# Minibinder design review: ribonuclease VapC

The target was ribonuclease VapC from Nitrobacteraceae.

Target sequence: MIVMDASAALAMFLDEREHLANDELFESLADQQFVVPAHWHAEIGNALTTNVRRGRLTPDKLEYALHNLKILEVITQSPPEFDDIAVAVRRALDSGLTYYDELYVRLAEFRNLPLFTFDGQMRKAARQRGVEILPG

Starting binder: SEEERRMKKLIKELEKAVKLLKKAKKEGDKEKIYDLRLEFILISALARKHRIKSKRLRELQREFVRVAR

All structures and outcomes here were predicted by computation, and none was measured.

## R48T

In the starting design, the first baseline, binder Arg48 formed a salt bridge with target Asp31 and lay against Gln33. Mutation to threonine diminished predicted binding, and the baseline stood. Thr48 still touched target Gln33 but lost the bridge, which suggested that the site favored a long, positively charged side chain.

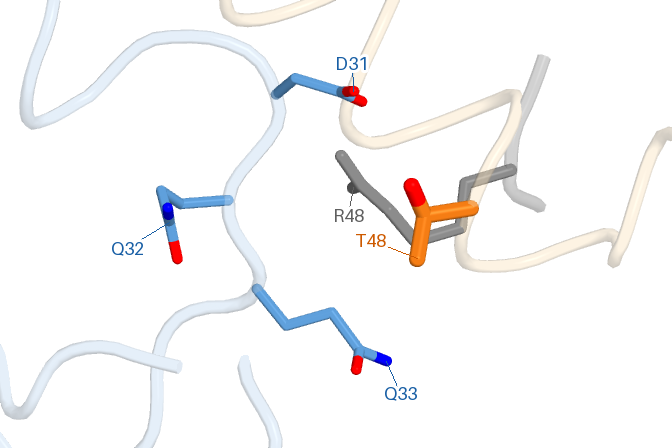
R48T beside target Asp31, Gln32 and Gln33, with the old side chain gray, the new one orange and target residues blue. Here and below, any dashes link polar atoms that lie close in one sampled model; the description keeps to bonds found in a majority of the models.

## Y34I and R37K

Binder Tyr34 touched target Glu18 and Ala21. Binder Arg37 hydrogen-bonded to the target backbone at Leu20 and Ala21, paired with Asp23 and met Phe26. The candidate behaved as a greatly improved binder in the predictions and became the baseline.

Ile34 added contacts with target Arg17 and Leu20, while Lys37 kept the arginine's partners except Ala21. Broader packing may have helped, but neither mutation could be credited alone.

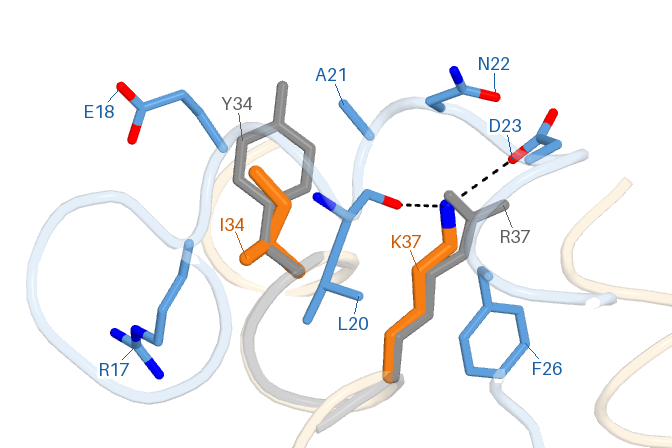
Y34I and R37K with target Arg17, Glu18, Leu20, Ala21, Asp23 and Phe26.

## I41F and F64I

Binder Ile41 and Phe64 both rested on target Phe26. The candidate was predicted to bind far more loosely than the baseline and was dropped. Phe41 reached target Phe13, Leu20, Phe26 and Leu29, but Ile64 only grazed Phe26, and binder Ser44 left target Asp31. Crowding at position 41 or loss of the ring at 64 could have been responsible.

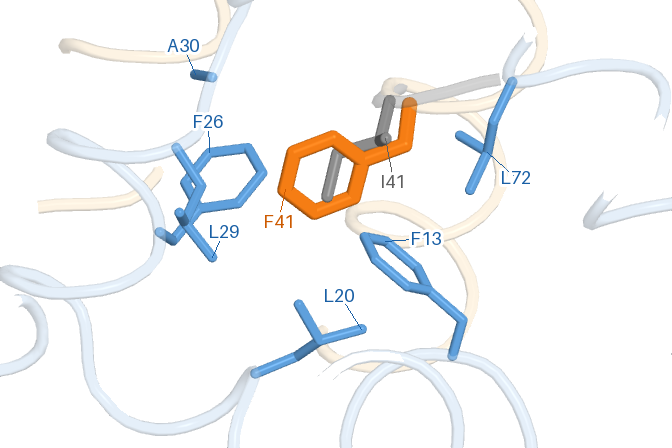
I41F among target Phe13, Leu20, Phe26 and Leu29.

## I34V, S44Y and Q61W

Binder Ile34 contacted target Arg17, Glu18, Leu20 and Ala21. Binder Ser44 touched target Asp31, which binder Gln61 only brushed. Put simply, these mutations were predicted to make the binder stick far less tightly, and none was kept. No reliable binding arrangement emerged, so a clash from the two large aromatics remained a guess.

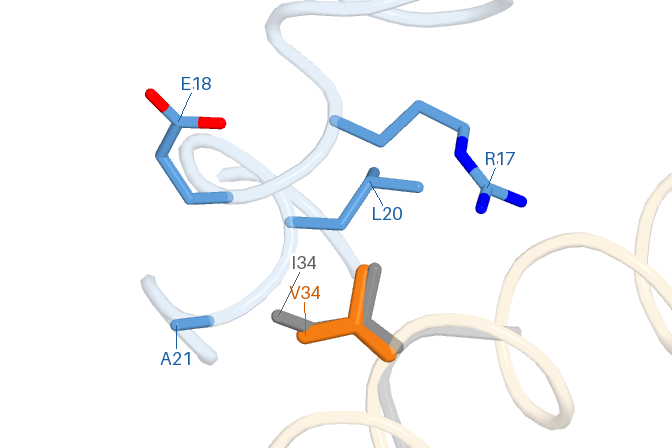
I34V laid onto the earlier design's pose, near target Arg17, Glu18, Leu20 and Ala21.

## K37R, L42A and R69P

Binder Lys37 engaged target Leu20, Asp23 and Phe26, binder Leu42 touched target Asn68 and Ile71, and binder Arg69 paired with target Glu27. Predicted binding was judged about equivalent to the baseline, which stayed.

Arg37 regained the backbone bond to target Ala21, Ala42 kept only Ile71, and Pro69 made no lasting contact. That bond and a new bridge from binder Lys25 to target Asp23 may have offset the losses.

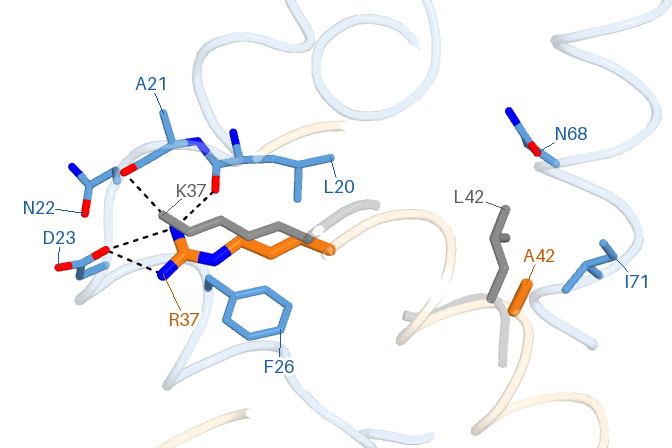
K37R and L42A with target Leu20, Ala21, Asp23, Asn68 and Ile71.

## S44N

Binder Ser44 sat against target Asp31. With asparagine there, predicted binding got better, and the candidate became the baseline. Asn44 kept that contact and added a hydrogen bond to the backbone of target Ala30, which binder Ile41 now also touched. The longer amide side chain probably reached a backbone group that serine could not.

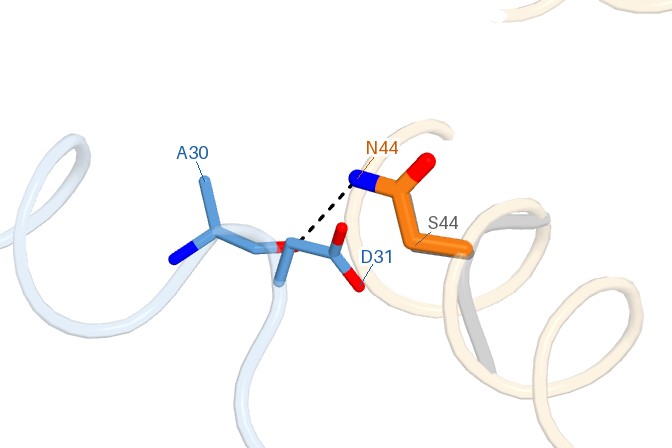
S44N beside target Ala30 and Asp31.

## D35W, I41F and R48S

Binder Asp35 paired with target Arg17, and binder Ile41 touched target Phe26 and Ala30. Binder Arg48 bridged to target Asp31 and hydrogen-bonded to Gln33 and the Gln32 backbone. Predicted binding was sharply diminished, and the baseline stood. The candidate could not be placed with confidence, although removing two salt-bridging residues while adding bulk was a plausible cause.

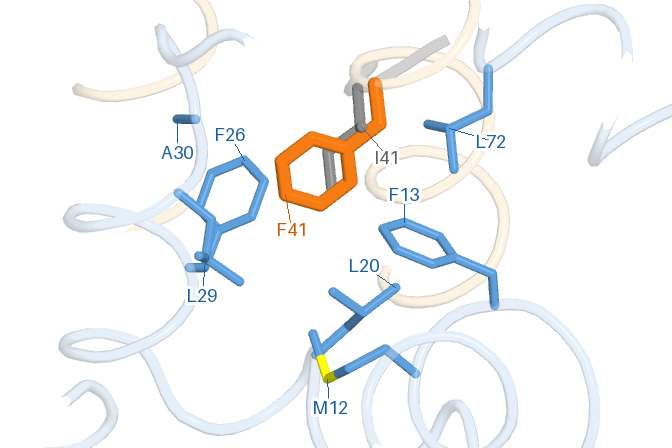
I41F with target Phe13, Leu20, Phe26, Leu29 and Ala30.

## K37I and N44K

Binder Lys37 bonded to the backbone of target Leu20, paired with Asp23 and touched Phe26. Binder Asn44 bonded to the backbone of target Ala30. The candidate was modelled as a severely compromised binder and set aside. Its placement was uncertain, but isoleucine cannot make lysine's polar bonds, and lysine may have been a poor substitute for the amide.

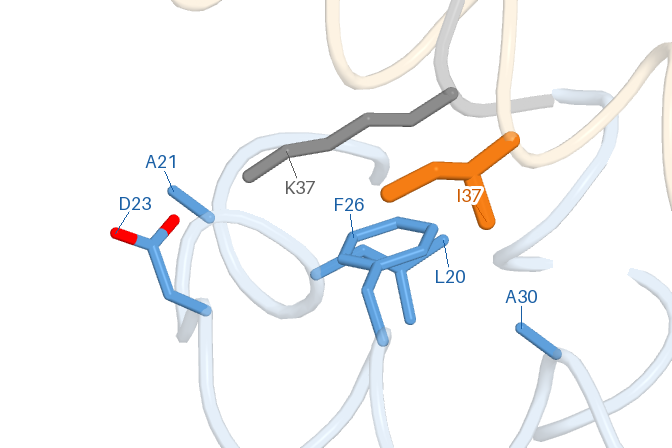
K37I near target Leu20, Ala21, Asp23 and Phe26.

## F40N and K49R

Binder Phe40 covered target Phe26 and Ala30, and binder Lys49 paired with target Glu73. The prediction put this candidate roughly on par with the baseline, which was retained. Arg49 preserved the salt bridge and Asn40 still met target Phe26. Binder Asn44 now packed against target Ala30, perhaps compensating for the missing ring.

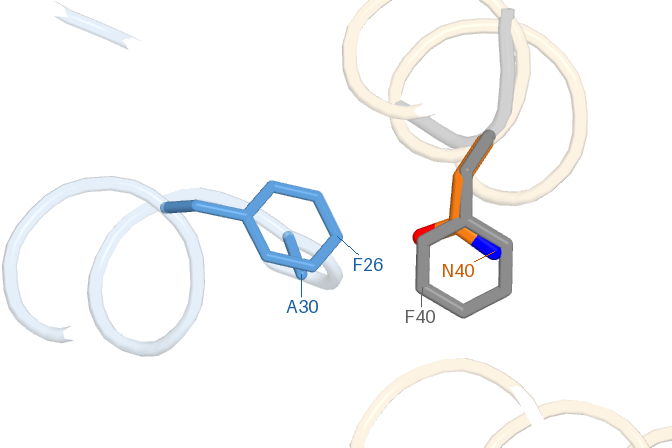
F40N beside target Phe26 and Ala30.

## K37R and R48A

Binder Lys37 contacted target Leu20, Asp23 and Phe26, while binder Arg48 held target Asp31, Gln32 and Gln33. In short, the candidate was expected to stick much less tightly, and it was dropped.

Arg37 added a backbone bond to target Ala21, but Ala48 retained only a contact with Gln33. Given R48T, losing Arg48's polar network was the likelier cause, though it was not isolated here.

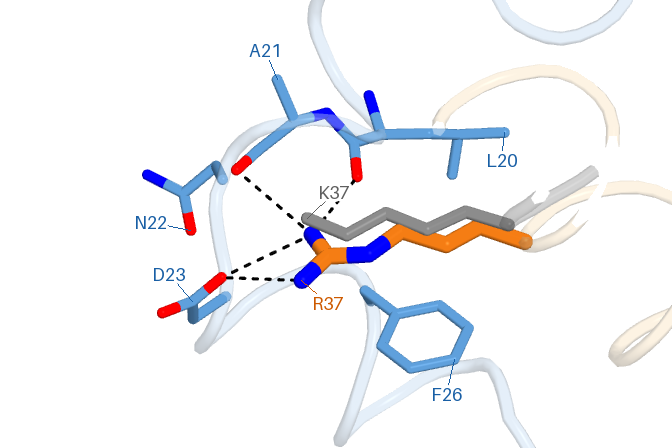
K37R with target Leu20, Ala21, Asp23 and Phe26.

## I34Y, L38V and V65I

In this baseline, binder Ile34 touched target Arg17 and Glu18, binder Leu38 met target Phe13 and Tyr64, and binder Val65 met target Glu27. Predicted binding was judged better, and all three mutations were carried forward.

Tyr34 added target Leu20, Ile65 added target Phe26, and Val38 kept only target Phe13. Binder Glu31 gained a bridge to target Arg17 as binder Lys37 lost its bridge to target Asp23. Extra hydrophobic packing may have helped. Tyrosine's return also cautioned against crediting the earlier gain to Ile34 alone.

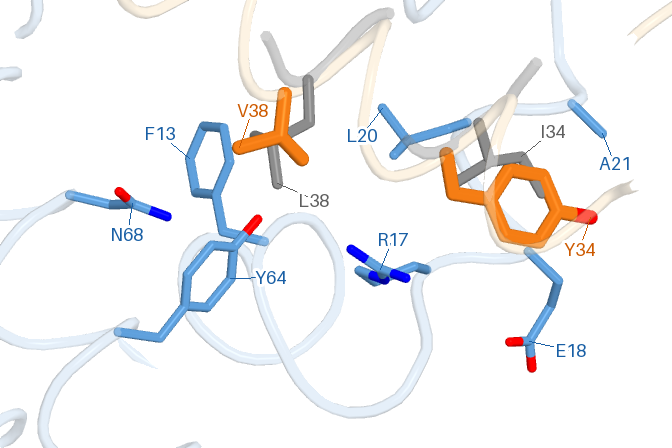
I34Y and L38V with target Phe13, Arg17, Glu18, Leu20 and Tyr64.

## K37N, V38Y and A68Y

Binder Lys37 engaged target Leu20 and Phe26, binder Val38 touched target Phe13, and binder Ala68 skimmed target Asp23 and Phe26. With these mutations, predicted binding got far worse, so the baseline stayed. No dependable complex was available to explain this. Asparagine may have been too short, or the tyrosines too bulky.

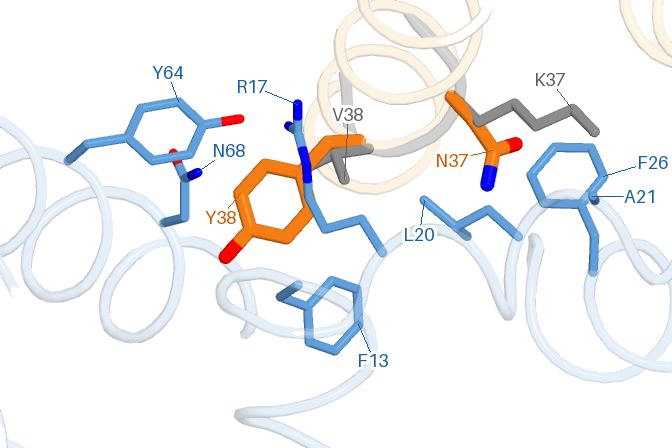
K37N and V38Y laid onto the earlier design's pose, near target Phe13, Leu20, Phe26 and Tyr64.

## K37R, N44S and I65V

Binder Lys37 and Asn44 bonded to the target backbone at Leu20 and Ala30 respectively, and binder Ile65 lay on target Phe26 and Glu27. Restoring the starting residues greatly diminished predicted binding, and the baseline stood.

Arg37 bonded to target Ala21 and Asp23, but Ser44 lost the Ala30 bond and Val65 lost target Phe26. The loss at position 44 probably contributed, given the result for S44N alone.

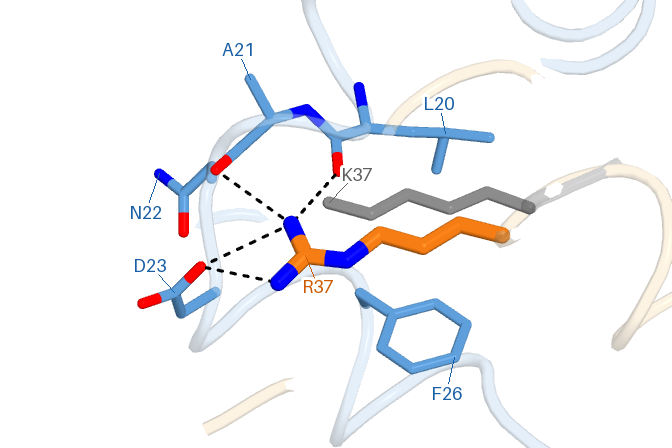
K37R beside target Leu20, Ala21, Asp23 and Phe26.

## E31Q and L46F

Binder Glu31 paired with target Arg17, and binder Leu46 touched target Ile71. The candidate behaved as a much poorer binder in the predictions and was discarded.

Gln31 still hydrogen-bonded to target Arg17, but the salt bridges from binder positions 31 and 35 both vanished, and Phe46 found no stable partner. Lost charge pairing, lost aliphatic packing or both could have explained the drop.

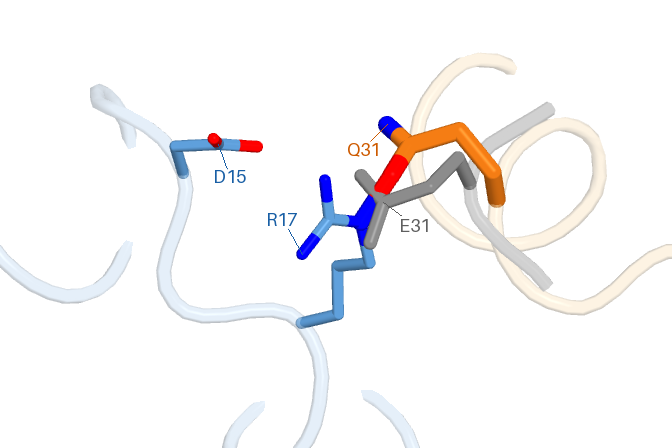
E31Q near target Asp15 and Arg17.

## K32E

Binder Lys32 had no persistent contact with the target. The charge reversal left predicted binding about level with the baseline and was not adopted. Glu32 also stayed clear of the target, which probably explained the tolerance. Binder Lys37 regained its bridge to target Asp23 without evident benefit.

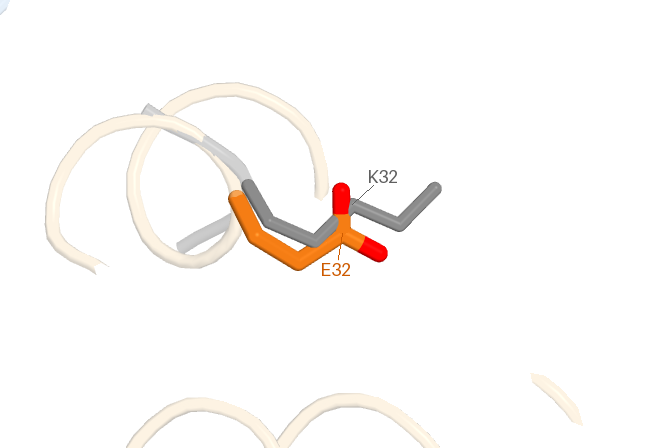
K32E, with no target residue close enough to be drawn.

## E31D, L42F and R69V

Binder Glu31 and Arg69 bridged to target Arg17 and Glu27 respectively, and binder Leu42 touched target Asn68 and Ile71. These mutations were predicted to make the binder stick less tightly, and the baseline was kept.

The binder's shorter Asp31 no longer held target Arg17, and Val69 touched target Asp23 and Glu27 without charge pairing. Phe42 traded target Ile71 for Phe13 and Leu72. The new packing apparently did not make up for the lost bridges.

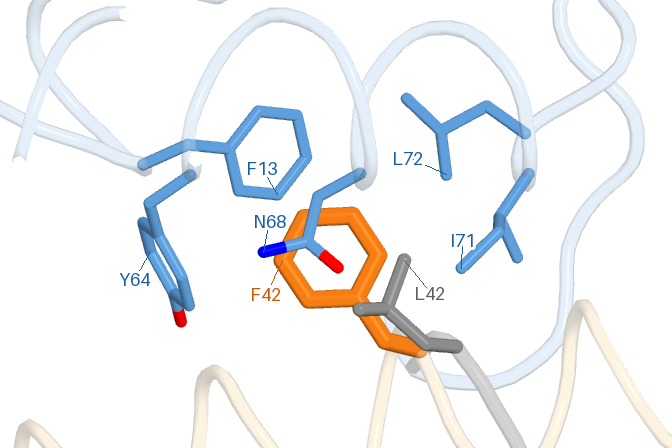
L42F among target Phe13, Asn68, Ile71 and Leu72.

## The best design and what the predictions favored

The best design came from the I34Y, L38V and V65I candidate. It differed from the start by R37K, L38V, S44N and V65I, and was predicted to bind far better, with a confidently modelled interface.

Final binder: SEEERRMKKLIKELEKAVKLLKKAKKEGDKEKIYDLKVEFILINALARKHRIKSKRLRELQREFIRVAR

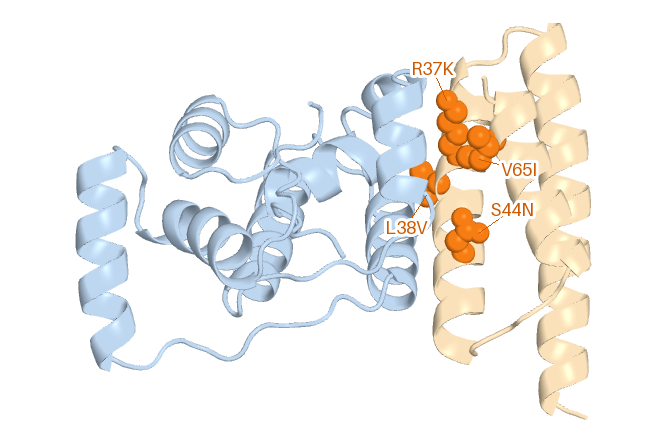
The final complex, with the target pale blue, the binder pale orange and side chains that differ from the start as orange spheres.

The predictions favored a hydrophobic face on the binder's second helix, supported by its third. Binder Val38 and Ile41 covered target Phe13, binder Phe40, Ile41, Phe64 and Ile65 surrounded target Phe26, and binder Leu42 and Leu46 met target Ile71. Either tyrosine or isoleucine served at binder position 34.

Around that face, the clearest preferences were binder Asn44 for the target's Ala30 backbone and binder Arg48 for target Asp31, each supported by a single mutation. Combined mutations suggested keeping binder Glu31 and Asp35 opposite target Arg17, and a long basic residue, lysine in the best design, at position 37. Binder positions 32, 40, 42, 49 and 69 tolerated some changes without gain.

The predictions argued against shortening binder Arg48 or Asn44 and, less directly, against adding aromatic bulk at binder positions 35, 38, 41, 42, 44 or 46. Every candidate with such a ring fared worse, though each also carried other mutations.